Side-chain replacements in a minibinder against a TNase-like domain-containing protein

Target, a TNase-like domain-containing protein from Pseudomonadota: MGRSSQGRAQGLQSARPQHLSMKALGLLAVLIATGGPAAAQTNCGQLPKTWEGVAYAVSGDTLAGIDLKPRLRLWGIRAPELGTEPGVPAMRARAALADMLVSGEHRVSCRIAAWDRECRAVAQCTVTAEWPAGSKAQPHDLAVRLVEDGFAYGFGLETPPAWDKDASAKIAHFEALSRQARKGLWPDWLGERAKP

Starting binder, 79 residues: SDEEDEELLKNVAEEDREKYRKILQKIKEVYRKSGGKDKVARQLLVTIREMMKNGKPYDEFMDMYSGNFPSLYELIVLG

A model of the two together, with the target as the first chain:
């Protein structure tokens, strides 16, 4: 049973020039204009650690912070894509995130963990809201709420944010509950809704 | 305020200013007619003002509007 090791990722690690390339005397070395700091990969720029401000839903898993240049991708989840097939599920997921933002007056607070491959800032983001209405206002994690309501599922859970080591388990837990309860998009994802 | 809104319009492209001004006026009228009770209209006002402050193109505002405030979009833009 091997795993996962998959391997393929390991392929990248083994490709780290451990072999060799130094043939040449190495030295030369100076091609090093290394880019190398731990900053994100090329061309994404310096990763901010936090952001707070007014935001809106671009899709079910992506926000735009209006005064922030990169988009914010919610850590740990994926929602249906609006891109080439914006169909009803993707629009429902965007609407679900938009409704959560209304509950917090569109003010969002984020801690940013990484860049993704499209130079979006991958973040855990909260709104402070009375949920349900009339209850004590408190912070609510947008990704967790979307999963709990069945509009997103867990994705990229291998490396939780450093400040929230239980984040992956939390997302997986709420996904299992919303899937079992057939909330949100789960009937569509499980193939249980009649097709037109 | 109206004067503050006119100042924000200076941040957007000139060809978008009248479109922004007209839709903002319609949204403000919905909020005013509710006696200040339409919390969704209030949030749309906050959001459009932040987008104007940051110079966002009108087409980006309209995508945000239709996707994040669909009932008001239907009422004001489509109705």
């Amino acid at each position: 049973m091997g795993r996962s090791s998959q391997g393929r990722a390991q392929g990248l690690q083994s490709a780290r020039p451990q072999h060799l390339s130094m043939k040449a005397l190495g030295l030369l070395a100076v091609l090093i204009a290394t880019g190398g700091p731990a900053a994100a990969q090329t061309n994404c720029g310096q990763l901010p650690k936090t952001w707070e401000g007014v935001a809106y839903a671009v899709s079910g898993d992506t926000l735009a912070g209006i005064d922030l240049k990169p988009r914010l991708r919610l850590w740990g989840i994926r929602a249906p894509e609006l891109g080439t097939e914006p169909g009803v599920p993707a629009m429902r997921a965007r609407a679900a995130l938009a409704d959560m933002l209304v509950s917090g007056e569109h003010r969002v607070s984020c801690r940013i963990a990484a860049w993704d491959r499209e130079c979006r800032a991958v973040a855990q983001c909260t709104v402070t809201a009375e949920w349900p209405a009339g209850s004590k206002a408190q912070p609510h994690d947008l990704a967790v709420r979307l999963v709990e309501d069945g509009f997103a599922y867990g994705f990229g859970l291998e490396t939780p944010p450093a400040w929230d080591k239980d984040a992956s388990a939390k997302i997986a837990h709420f996904e299992a509950l919303s899937r079992q309860a057939r909330k949100g998009l789960w009937p569509d994802w499980l193939g249980e809704r009649a097709k037109p | 305020s109206d004067e503050e809104d006119e100042e924000l319009l200076k941040n957007v492209a000139e060809e978008d200013r009248e479109k922004y001004r007209k839709i903002l006026q319609k949204i403000k009228e919905v909020y005013r007619k509710s006696g200040g009770k339409d919390k969704v209209a209030r949030q749309l006002l906050v959001t459009i003002r932040e987008m104007m402050k940051n110079g966002k193109p009108y087409d980006e505002f309209m995508d945000m509007y239709s996707g994040n405030f669909p009932s008001l979009y239907e009422l004001i833009v489509l109705g």

The site on the target spans strand residues V54, Y56 and A57, a helix carrying R94, A98 and V102, and loop residues I66, D67, E105 and H106. The binder meets it with helices 3 and 4 and the adjoining loops. All structures and effects on binding here come from computation, not experiment. Each step is compared with the parent, the best design up to that point.

Step 1 is R42Y+N68F, and this variant's affinity probably sinks far below the parent's. Binder R42 has no steady target contact, but N68 lies against target Y56, A57 and A98 and hydrogen-bonds to the A57 backbone. Phenylalanine cannot make that bond and may be too bulky there. The variant has no reliable modelled placement and is dropped.

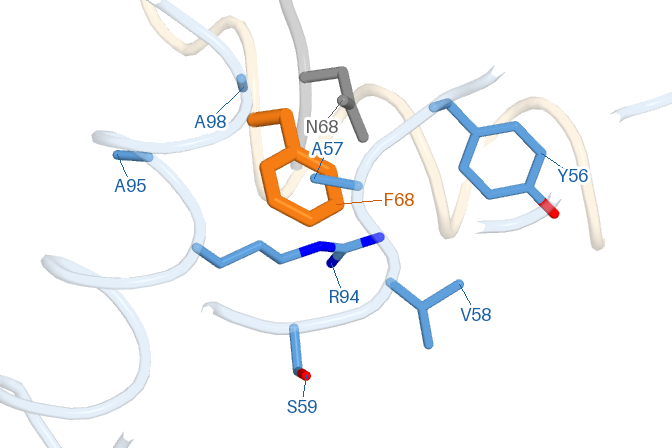
N68F near target Y56, A57 and A98, with the old side chain gray, the new one orange and target residues blue. Here and below, any dashes link polar atoms that lie close in one sampled model; the text counts only contacts that most of the models share.

After V40A+M64F, step 2, the binder is predicted to hold the target far more loosely than the parent does. Binder V40 only grazes target V102, while M64 rests on target Y56. A rigid ring may fit there less well than flexible methionine, but the modelled complex is too uncertain to tell. Neither replacement is kept.

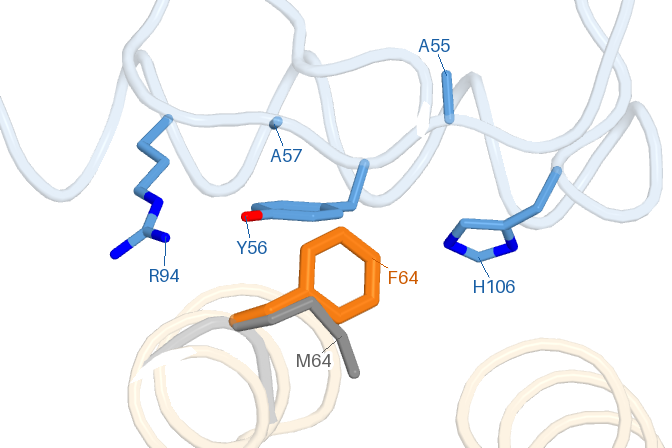
M64F beside target Y56, A57 and R94.

Under Y65F, step 3, predicted affinity moves upward. This helix 4 residue loses its hydroxyl but has no steady contact with the target before or after, so the contacts do not explain the gain. The variant becomes the parent.

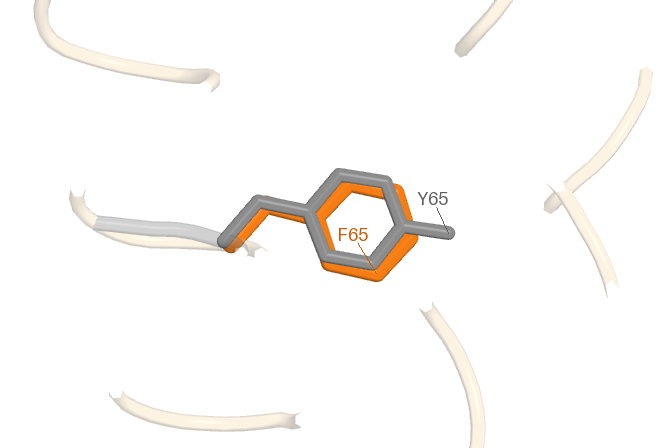
Y65F, with no target residue near enough to draw.

Think of step 4, M51F+N54E, as a large downgrade to predicted binding. Of these helix 3 positions, 51 keeps target Y56 but loses I66, and 54 trades target I66 and D67 for a salt bridge with target K69. The binder shifts, and its K56 loses a hydrogen bond to the I66 backbone. The new charge pair apparently cannot make up for letting go of I66, and the parent stays.

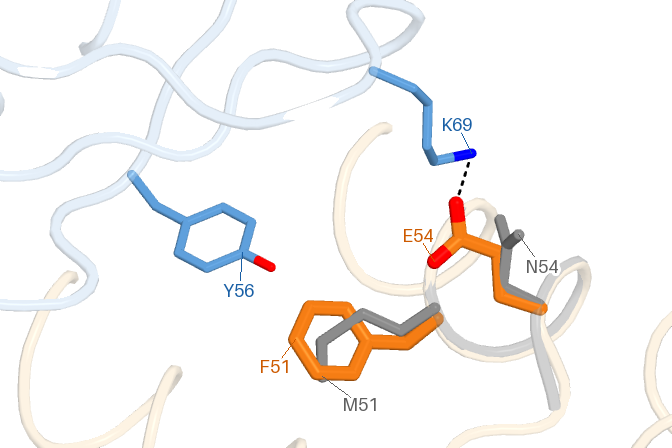
M51F+N54E with target Y56 and K69.

Step 5 is Q43R, whose affinity probably falls far below the parent's. Binder Q43, in helix 3, touches target V102 and E105 and hydrogen-bonds to H106 and the V102 backbone. Arginine keeps only the V102 interactions, and binder M51 comes off target Y56. The longer, charged side chain may disturb how the helix sits. It is not kept.

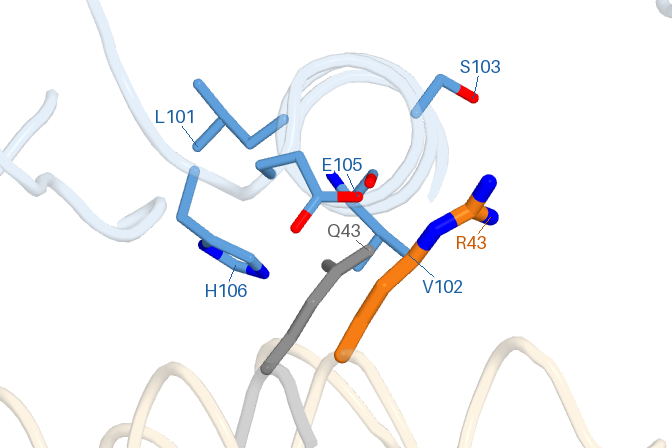
Q43R beside target V102, E105 and H106.

After Q43G+T47I, step 6, the binder is expected to hold on more tightly than the parent does. Glycine gives up the glutamine's hydrogen bonds, and the M51 contact with target Y56 and the D63 salt bridge with target R94 also go. However, where binder T47 only brushes target V54, I66 and H106, I47 packs against H106, and neighbouring binder V46 reaches target V54. Better nonpolar packing along helix 3 may outweigh the losses. Both replacements are carried forward.

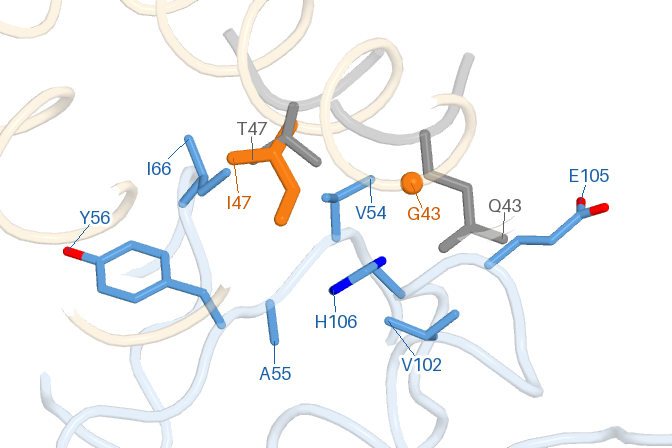
Q43G+T47I with target V54, I66, V102 and H106.

Under E74A, step 7, predicted affinity hardly moves. Neither side chain makes steady target contact from this helix 5 position, which fits the result. The parent keeps E74.

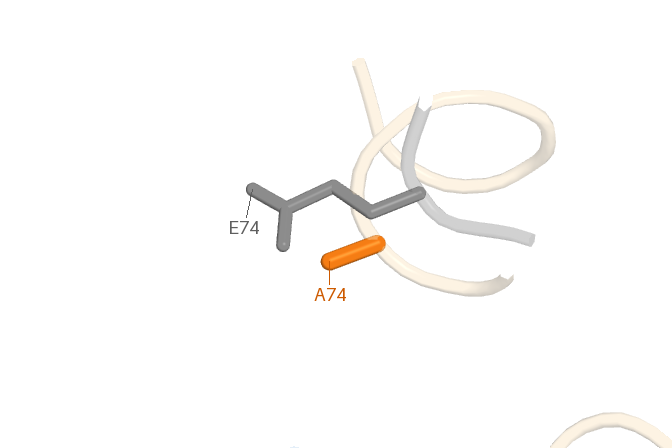
E74A, with no target residue near enough to draw.

Think of step 8, K39H+M51R+E60N+M64L, as a severe downgrade to modelled binding. In the parent, K39 skims target V102, M51 lies on I66, E60 hydrogen-bonds to Y56 and M64 packs against that same ring. Arginine would put a charge beside nonpolar I66, but with four replacements and no dependable model of the complex, none can be singled out. All are discarded.

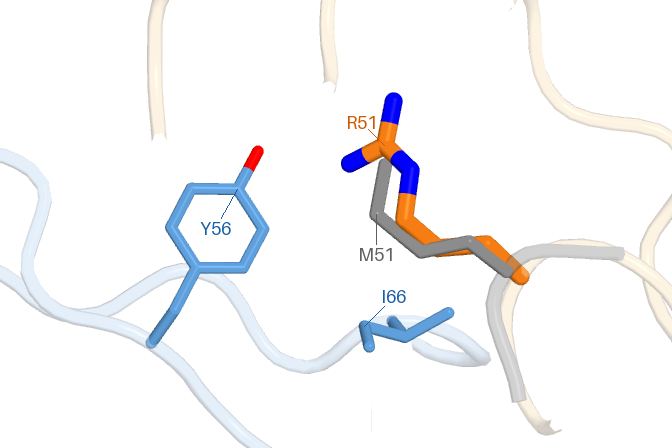
M51R beside target Y56 and I66.

Step 9 is M51F+K56Y+M64S+N68V, and its affinity probably drops far below the parent's. Binder M51 and loop residue K56 cover target I66, while M64 and N68 cover target Y56. Serine offers less packing surface than methionine, and valine's side chain cannot hydrogen-bond to target A57. Either could contribute, though the variant cannot be placed with confidence. The parent stands.

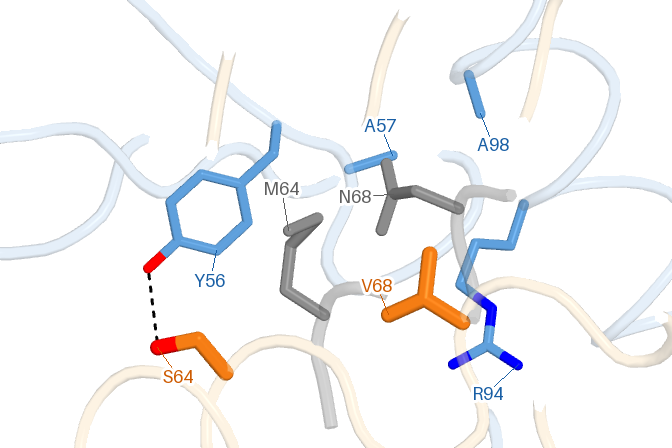
M64S+N68V with target Y56, A57, R94 and A98.

After G43Q, step 10, the binder is predicted to hold on about as tightly as the parent does. Glutamine recovers its hydrogen bonds to target V102 and H106, and binder M51 and D63 regain target Y56 and R94, while binder V46 leaves target V54. Since either residue at 43 serves equally alongside I47, the gain in step 6 appears to come from T47I. The parent keeps G43.

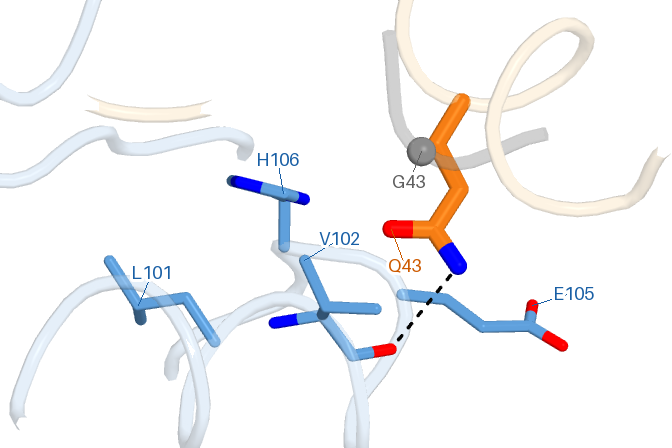
G43Q beside target V102, E105 and H106.

Under K56I+M64L, step 11, predicted affinity moves sharply downward. Binder K56 and M64 lie against target I66 and Y56 respectively. Both long, flexible side chains give way to branched ones that may not follow those surfaces, although no trustworthy arrangement emerges to show this. The pair is dropped.

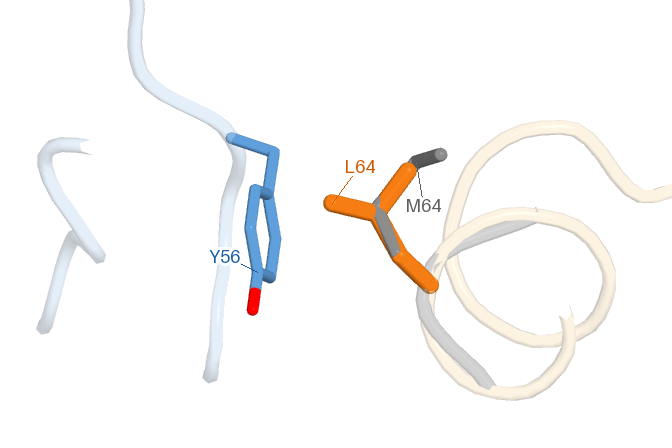
M64L beside target Y56.

Think of step 12, V40F+G43Q+I47V+E74A, as an upgrade to predicted binding. Binder F40 packs against target V102, which valine scarcely reaches. Q43 hydrogen-bonds to target H106 and the E105 backbone, V47 maintains the packing on H106, and A74 has no steady contact. Binder M51 and D63 again pick up target Y56 and R94, while V46 loses V54. G43Q and E74A are each neutral alone, which points to V40F, I47V or the combination. All four enter the new parent.

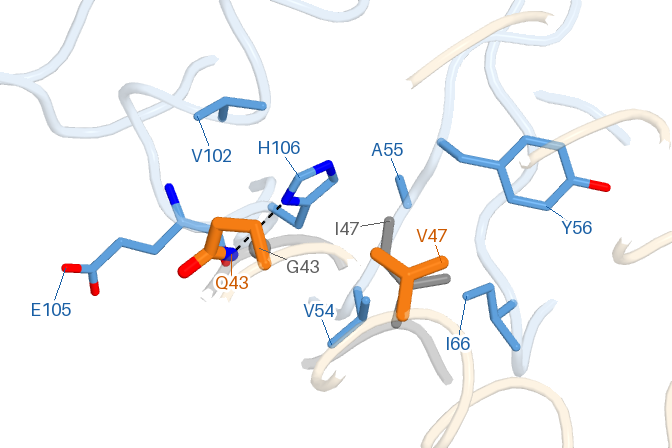
G43Q+I47V with target V54, V102, E105 and H106.

Step 13 is F69L, and affinity probably sinks far below the parent's. Binder F69, in the loop after helix 4, leans on target H106. Leucine makes no steady contact, and the binder adopts a different pose, suggesting that the aromatic ring helps set its orientation. F69 stays.

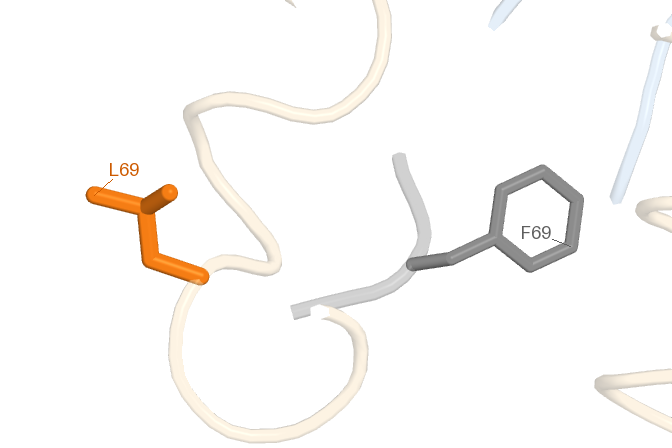
F69L, with no target residue near enough to draw.

After K39L+E60M, step 14, the modelled binder holds on much more loosely than the parent does. It sits differently, with position 39 moving from target V102 to A95 and D99. Binder E60 makes a hydrogen bond to target Y56 and a salt bridge with R71, whereas methionine finds no steady partner. Losing the carboxylate is a plausible cause, but K39L may share the blame. Neither is kept.

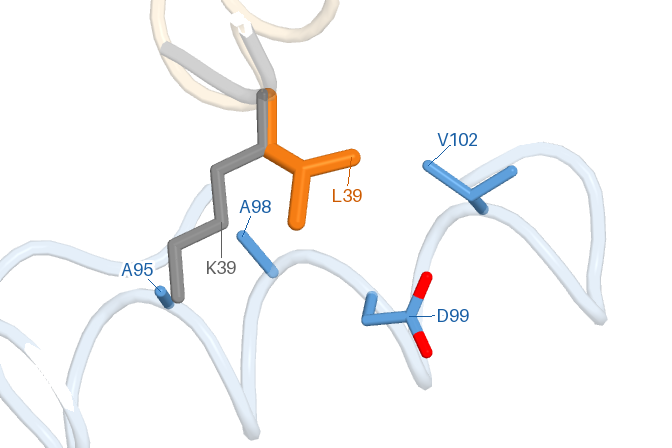
K39L with target A95, D99 and V102.

Under M64V+N68L, step 15, computed affinity moves steeply downward. Both helix 4 positions touch target Y56 in the parent. Valine has less reach than methionine, and leucine, though close to asparagine in size, lacks the amide that bonds to the target's A57 backbone. The variant's position on the target is uncertain, and the parent is retained.

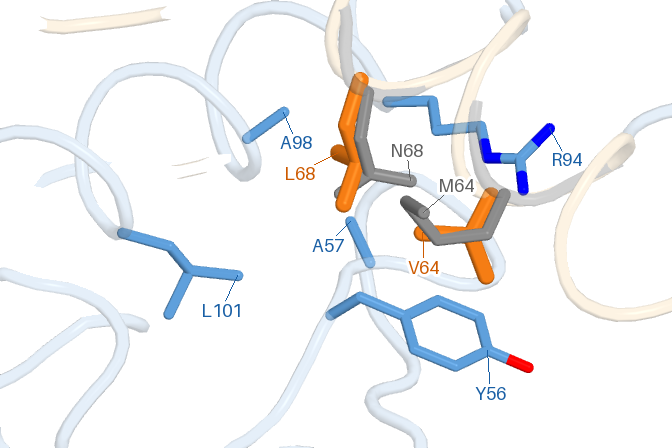
M64V+N68L with target Y56, A57 and A98.

Think of step 16, K39I+Q43H+M51Y+N54R, as a major downgrade to predicted binding. Binder I39 adds target A98 and D99 to its V102 contact, H43 leaves V102 and E105 for Y56, A57, A98 and L101, Y51 loses Y56, and R54 forms a salt bridge with D67. The binder shifts, taking its F40 off target V102 and its V47 off H106. The new contacts seem a poor exchange for the parent's fit, and the variant is discarded.

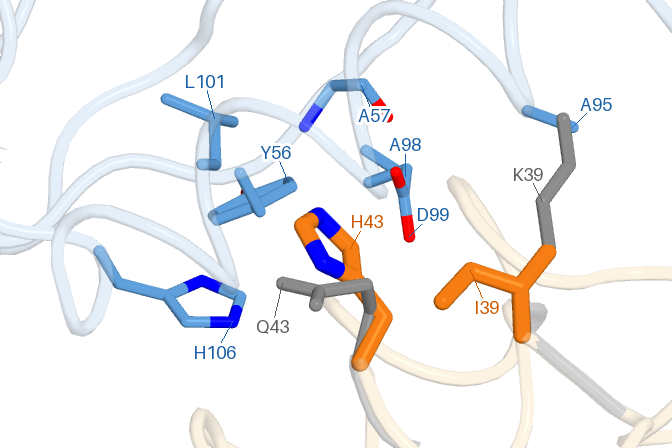
K39I+Q43H with target Y56, A57, A98, D99 and H106.

The best design is the one from step 12. It differs from the start by V40F+T47V+Y65F+E74A, has a confidently modelled interface and is predicted to bind far better.

Final binder: SDEEDEELLKNVAEEDREKYRKILQKIKEVYRKSGGKDKFARQLLVVIREMMKNGKPYDEFMDMFSGNFPSLYALIVLG

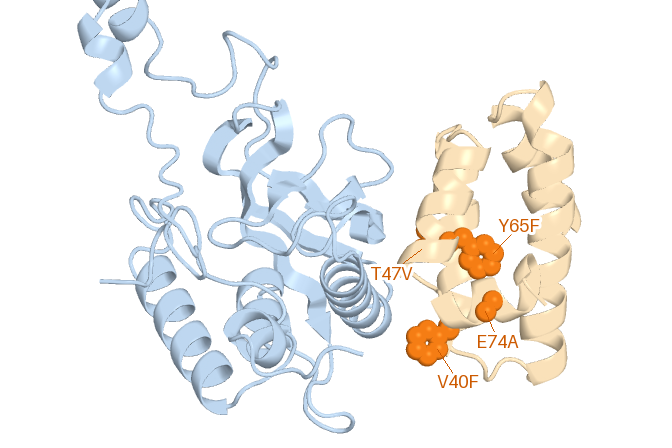
The whole final complex, with the target pale blue, the binder pale orange and the side chains of V40F+T47V+Y65F+E74A as orange spheres.

Against this target, the predictions favor nonpolar packing around V102 and H106: isoleucine or valine at binder position 47, phenylalanine at 69 and possibly phenylalanine at 40. Binder position 43 accepts glutamine or, at least alongside I47, glycine, but arginine is disfavored. Phenylalanine is preferred to tyrosine at 65, for reasons the contacts do not reveal.

Around target Y56, the predictions favor keeping the binder's flexible M64, the amide of N68 for the A57 backbone and the acid of E60 for Y56 and R71. Binder M51, N54 and K56 likewise remain as cover for target I66. These positions change only in combinations, so their individual needs are inferred, but every variant that alters one is predicted to bind far worse. The models argue against aromatic or branched replacements for these methionines, and against new salt bridges that come with a shift of the whole binder.